Our target was ribonuclease T1, with this sequence: MQFTALFLSLVAVASAAPTELLSRDATTCGTVYYSASQVDSASQAACQYVQNGGTAGGSTYPHKYNNYEGFDFPVNGPYYEFPIKSGGAYTGGSPGADRVVINGNCDEAGVITHRGASGNNFVGCSGTS

Our starting binder was an antibody Fv: VH: QVQLQESGPGLVAPSQSLSITCTVSGFSLTSFNVNWVRQPPGKGLEWLGMIKTDGSTKYNSALKSRLSISKDNSKSQVFLKMNSLHTDDTARYYCARNFAYALRYWGQGTTVTVSS VL: DIVLTQSPASLSASVGETVTITCRASGNIDEELAWYQQKQGKSPQLLVYYAEYLADGVPSRFSGSGSGTQYSLKINSLQPDDFGSYYCQHSRGGTFTFGGGTKLEIK

Predicted complex (target, then binder):
């Protein structure tokens, strides 16, 4: 029966709400999952520090990320890296292995991690390559 | 869309106080720091100070004893006060918003002349 | 406090020429260096931030470079609209410091 096309037409109108594309995507860094809201929260915290010229607590974050690893980010630099943590926005202390990357306009560039990388190098979390 | 506009007295006598208001739109004073910069006629730019999102301030150390910066977040206004004016304080006064360790958004500036 | 020394203080050049303005910091500023253009009677306008990145809308004939204590602004193929004053700025230490400026005049 072809009447499922009627239902798909209504869903297509509702699915035009790619307003969901205004949200940060969820990602996985090694085995650590971050929800879209966790990525967004970390990126917004990074944005406040970048725009106002500061760092979290006594840390060095955010700071410029040079992209020596050659990630194909969808936005232009300069890039800044900032810790992403499961327990809430980073405010200082141990940065952990995982970072959001934003640019000077606060666009999200990607999510990267030391997990599974040699030394101080980064690899992409899911969706960052 | 981000806009800043200065409003000041124009002419002020020496030894009096200067008050300038910066009215902002297109952003919240709870999200961005605002800076004051001045420029004497024919001279360079001089940073005076800033007010941070939390209301704390930083000042140019050479002028700190005479400067006070405050704001009203609900009115989107930032205030500069400078005491004990000298003729050397004659300048165009700007407010400017932070952007990525720089100042991208500037007001038009307001000229203040200190003359007896 | 880290001071900025711009050179030259002034220069004259013709439309179509390429010019370079330099900015020296008295200590390392880790590329936290911006460049501004100011035309007569107007507000400063950001050209370059973080030493090398053009602000949105700035023509590609402008370029910034440098690291550590030595920074430059290069303007290729000068246009009539490029004449005016140029300032460098650093934000090291959470405050802002401007260079003394460079006046670029038409020859």

The site took in the target's helical residues V50, Q51 and N52, the strand residue Y80, and loop residues including G53, K64, P78 and G104. Target residues appear here without a prefix, while H: and L: mark the binder's heavy and light chains, each numbered sequentially rather than by an antibody scheme. At the start, the heavy chain sat mainly against the end of the helix, and the light chain against K64 and P78.

Every structure and binding outcome here was computed, not measured. Each step mutated the best design so far, the incumbent, and was compared with it.

## Step 1: H:Y101N and L:D56S

The short version for H:Y101N with L:D56S was much worse predicted binding. H:Y101, in CDR-H3, had rested against V50, G53 and Y80, whereas L:D56, in CDR-L2, had only grazed N105. The variant could not be placed reliably on the target. Trading a broad aromatic ring for a small amide seemed the likelier culprit, though the mutations came together. The starting design stayed.

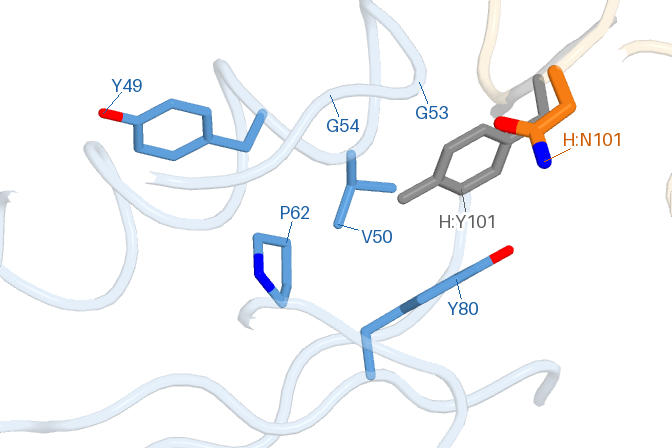
H:Y101N is shown near V50, G53 and Y80, with the old side chain gray, the new one orange and target residues blue. The close-ups each come from a single predicted structure, whose polar contacts are dashed; some don't hold up in repeat predictions, and the text doesn't count them.

## Step 2: L:E52Q and L:Y53T

The form carrying L:E52Q and L:Y53T was predicted to grip the target less tightly. In CDR-L2, L:E52 had brushed K64 and L:Y53 had lain against G77 and P78. No dependable complex emerged. Losing a negative charge near lysine, or a ring against proline, could each have hurt.

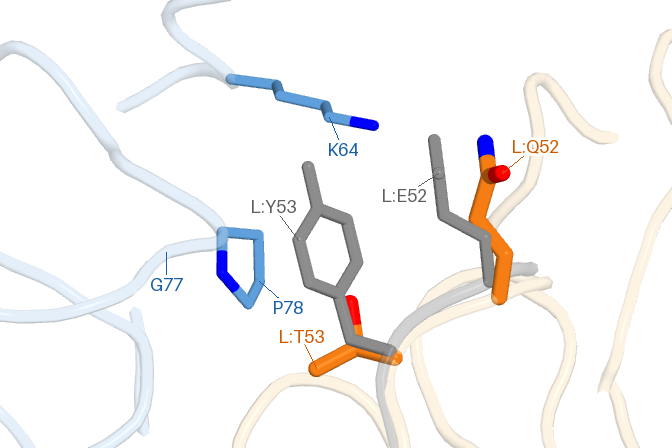
L:E52Q and L:Y53T appear beside K64, G77 and P78.

## Step 3: H:Y101I and L:D56S

The variant with H:Y101I and L:D56S showed a large loss in computed affinity. Its contacts were uncertain. Isoleucine kept H:101 hydrophobic, but a branched chain may have been a poor substitute for a flat ring against V50 and Y80. Again, L:D56S could have contributed.

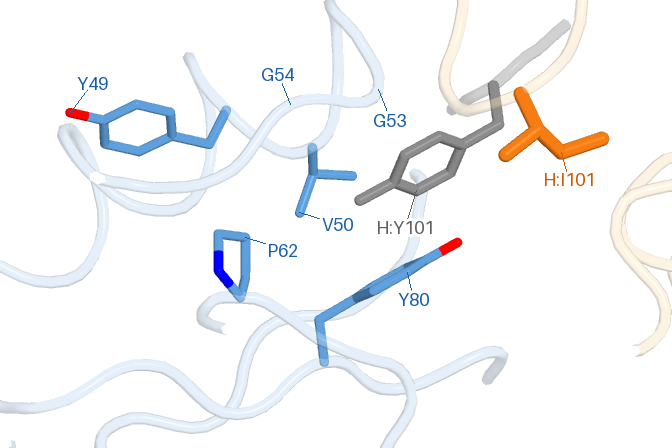
H:Y101I is shown among V50, G53 and Y80.

## Step 4: H:T53R and L:Y50N

The change was H:T53R with L:Y50N, and the predicted hold became looser. H:T53, in CDR-H2, had scarcely reached N52, while L:Y50, in CDR-L2, had leaned on K64 and Y80. Without a trustworthy structure, both the lost ring and the bulky new positive charge remained suspects.

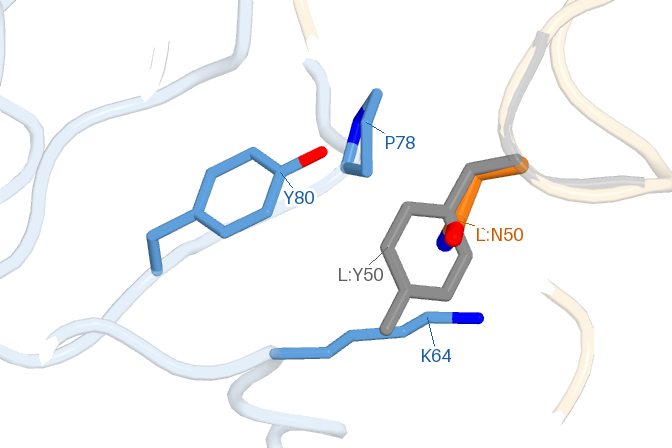
L:Y50N is overlaid on the earlier design's pose, near K64, P78 and Y80.

## Step 5: H:N33H and H:F99H

As for H:N33H with H:F99H, this binder was expected to bind far more loosely. H:N33, in CDR-H1, had hydrogen-bonded with N52 through both backbone and side chain, and H:F99, in CDR-H3, had covered G104. The new arrangement was unresolved. Histidine may have spoiled the bonding geometry at the first position or been too polar at the second.

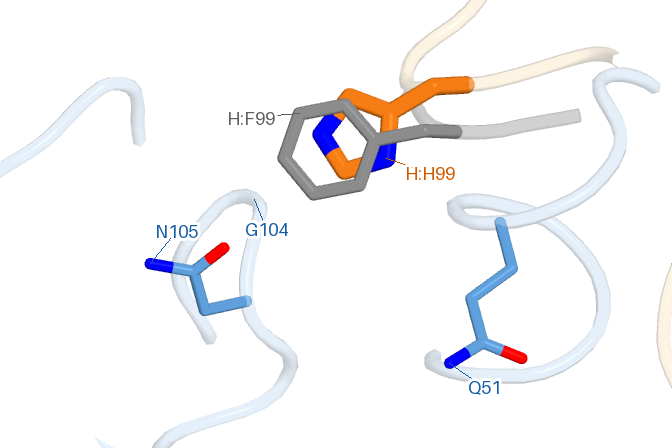
H:F99H appears with Q51, G104 and N105.

## Step 6: L:Y50I and L:Y53S

In short, L:Y50I with L:Y53S was predicted to worsen binding. These tyrosines had together covered K64, G77, P78 and Y80. Their replacements had no clear placement, but presumably offered less surface to that patch.

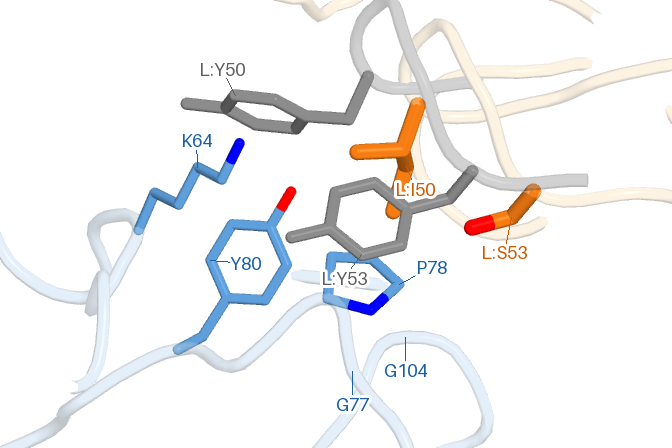
L:Y50I and L:Y53S are shown by K64, G77, P78 and Y80.

## Step 7: H:N33T and H:N98H

With H:N33T and H:N98H, the modelled grip was far weaker. H:N98, in CDR-H3, had hydrogen-bonded to the backbone of N52, as had H:N33. No convincing complex formed in the model, perhaps because a shorter threonine or a bulkier histidine could not reproduce an amide's reach.

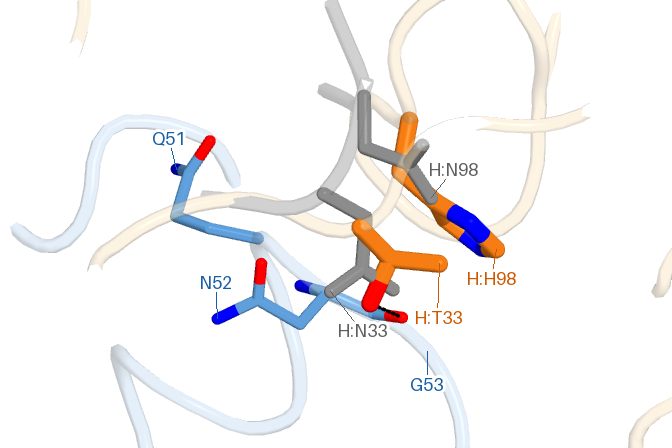
H:N33T and H:N98H appear near Q51, N52 and G53.

## Step 8: H:Y101S and L:Y53F

Assessed against the target, H:Y101S with L:Y53F gave a large predicted loss in affinity. The new contacts were unclear. L:Y53F removed only a hydroxyl near P78, whereas H:Y101S removed the whole ring beside V50 and Y80, making it the more plausible cause.

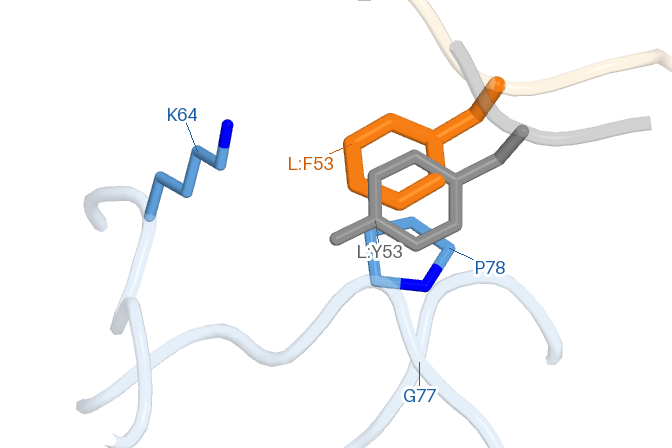
L:Y53F is shown beside K64, G77 and P78.

## Step 9: H:F99W and H:A100L

Here the change was H:F99W with H:A100L, and the computed hold was much looser. H:F99 had rested on G104, and its neighbor H:A100 had lightly touched V50, Q51, Y80 and G104. Enlarging both may have crowded CDR-H3 against the target, though no reliable structure confirmed that.

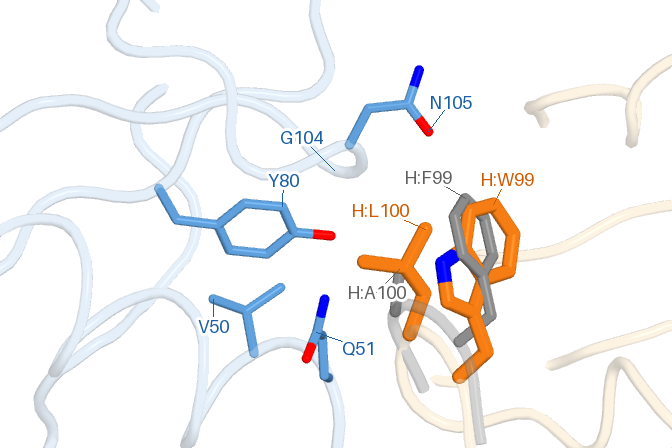
H:F99W and H:A100L appear among V50, Q51, Y80 and G104.

## Step 10: H:Y101I and L:E31D

Turning to H:Y101I with L:E31D, predicted binding was far looser. Besides removing the ring at H:101, this shortened the CDR-L1 side chain that had formed a salt bridge with K64. The geometry was left uncertain. Every replacement of H:Y101 had fared badly, implicating the tyrosine, although none was tested alone.

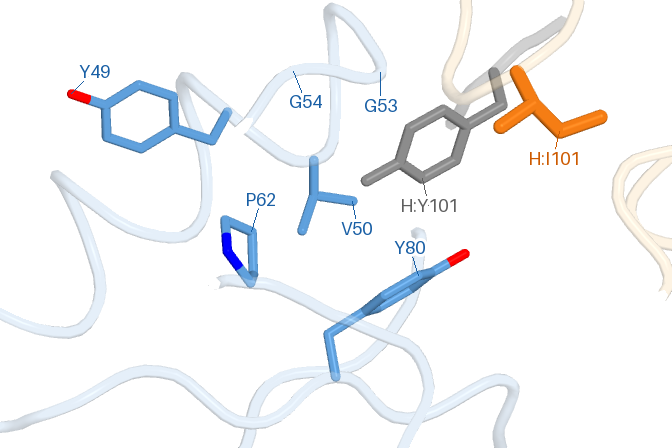
H:Y101I is drawn with V50, G53 and Y80.

## Step 11: H:N33K and H:T53Y

The short version for H:N33K with H:T53Y was much worse expected binding. Both put larger side chains near N52, and lysine removed the amide that had bonded to its backbone. Crowding or a poorly accommodated charge was possible, but the model settled on no clear arrangement.

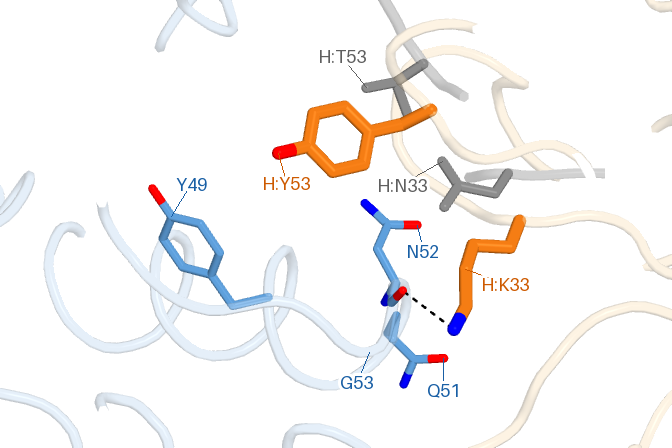
H:N33K and H:T53Y are shown near Y49, Q51, N52 and G53.

## Step 12: H:N98K

The H:N98K form was predicted to grip far less tightly. Asparagine had nestled against N52 and bonded to its backbone, while the lysine variant could not be positioned with confidence. A long, charged side chain may have been costly to shield from water there. The starting design was still the incumbent.

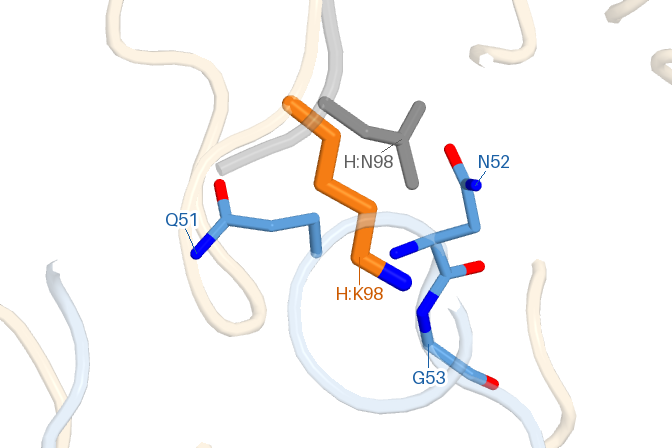
H:N98K is overlaid on the earlier design's pose, beside Q51, N52 and G53.

## Step 13: H:N98F and L:S91N

The variant with H:N98F and L:S91N showed a gain in predicted affinity and became the incumbent. H:F98 gave up asparagine's hydrogen bond but spread its ring over Q51, N52 and G53. In CDR-L3, L:N91 just reached G54, where serine had made no steady contact.

The binder also shifted. H:F99 met Q51, H:A100 formed a backbone-to-backbone hydrogen bond with V50, and L:Y50 bonded to the backbone of K64. In exchange, H:N33 lost its bond to the N52 backbone, H:Y101 left G53, and the framework residue L:Y49 left P78. Broader packing over the helix end was a plausible explanation, but neither mutation was isolated.

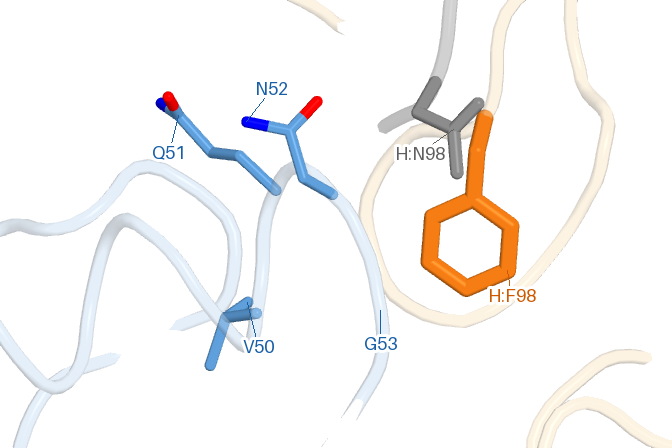
H:N98F appears with V50, Q51, N52 and G53.

## Step 14: H:F98Y and L:Y53R

The change was H:F98Y with L:Y53R, and the modelled hold loosened greatly. One mutation added a hydroxyl to the ring over Q51, N52 and G53. The other put a positive charge where tyrosine had been lying against K64 and P78, possibly repelling the lysine. No credible complex was available to separate these effects.

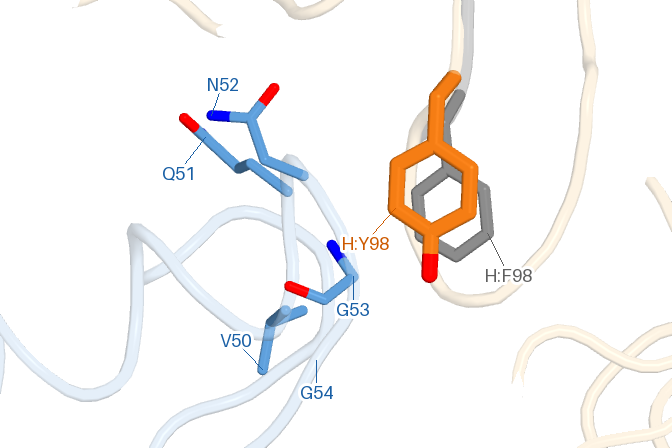
H:F98Y is overlaid on the earlier design's pose, near Q51, N52 and G53.

## Step 15: H:F98Y

As for H:F98Y alone, the binder was predicted to bind far more loosely. So the hydroxyl was enough, without L:Y53R. Although the new contacts were undetermined, the space at the helix end may have offered it neither room nor a hydrogen-bond partner. The incumbent kept phenylalanine.

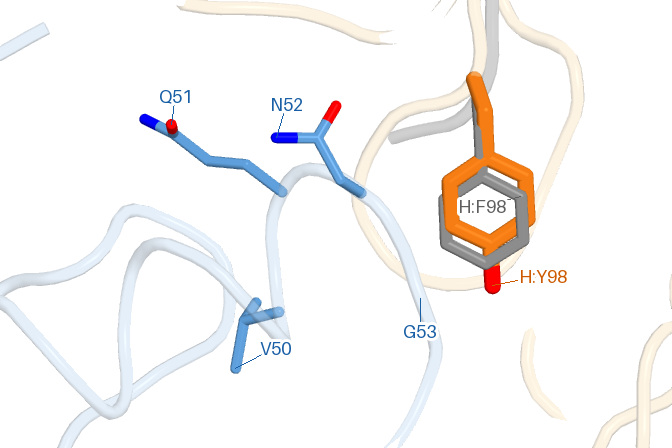
H:F98Y is shown beside V50, Q51, N52 and G53.

## Step 16: H:A100V

In short, H:A100V gave better predicted binding, and it was carried forward. Valine kept alanine's backbone hydrogen bond with V50, added one with the backbone of Q51, and fitted against V50, Q51 and G104. Elsewhere, H:N33 regained its bond to the N52 backbone, while H:F32 eased off Q51.

This mutation earned the credit alone, probably by filling a small gap. The larger leucine had fared badly here, but alongside H:F99W and before the binder shifted, so that was no clean test of size.

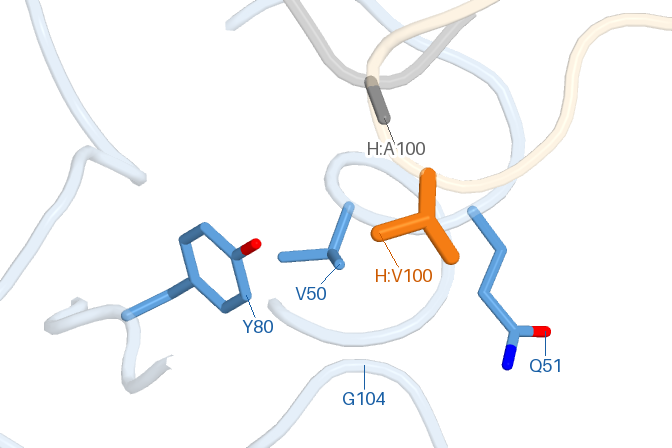
H:A100V appears among V50, Q51, Y80 and G104.

## Step 17: H:F32A and L:G94D

The form carrying H:F32A and L:G94D was predicted to grip more tightly and became the incumbent. In CDR-H1, H:F32 had skimmed Q51 and N52, and alanine skimmed only N52. Position L:94, in CDR-L3, had no lasting target contact before or after. Meanwhile, H:N33 lost its packing on N52 and the bond made through its own backbone, and H:V100 lost its backbone bond with V50. The contacts did not explain this gain.

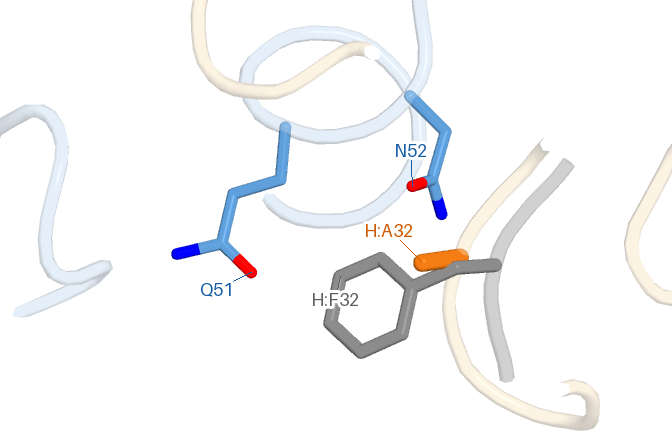
H:F32A is shown near Q51 and N52.

## What the target wanted

The best design carried H:F32A, H:N98F, H:A100V, L:S91N and L:G94D, and was predicted to bind far better than the start: VH: QVQLQESGPGLVAPSQSLSITCTVSGFSLTSANVNWVRQPPGKGLEWLGMIKTDGSTKYNSALKSRLSISKDNSKSQVFLKMNSLHTDDTARYYCARFFVYALRYWGQGTTVTVSS VL: DIVLTQSPASLSASVGETVTITCRASGNIDEELAWYQQKQGKSPQLLVYYAEYLADGVPSRFSGSGSGTQYSLKINSLQPDDFGSYYCQHNRGDTFTFGGGTKLEIK

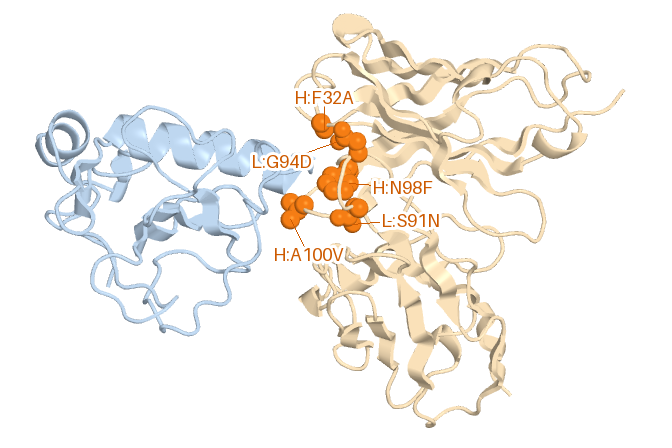
The whole final complex is shown with the target pale blue, the binder pale orange and the side chains that differ from the start as orange spheres.

The predictions favored a largely hydrophobic CDR-H3 around the helix end. That meant phenylalanine at H:98 over Q51, N52 and G53, phenylalanine at H:99 against Q51, and tyrosine at H:101 against V50 and Y80. At H:100 they favored a compact valine, touching Q51 and G104 and bonding backbone to backbone with Q51. Nearby, the small amide of H:N33 held the backbone of N52.

On the light chain, they favored keeping rings and acids around K64. L:Y50 lay against K64 and Y80 and bonded to the K64 backbone, L:Y53 covered K64 and P78, and the glutamates L:E31 and L:E52 formed salt bridges with the lysine.

The clearest things to avoid were lysine and tyrosine at H:98, each tested alone. On the weaker evidence of paired mutations, the predictions also discouraged replacing H:N33, H:F99 or H:Y101, or stripping the rings from CDR-L2. Overall, they favored closely fitted nonpolar side chains at the helix end, hydrogen bonds to the target's backbone, and negative charge beside K64.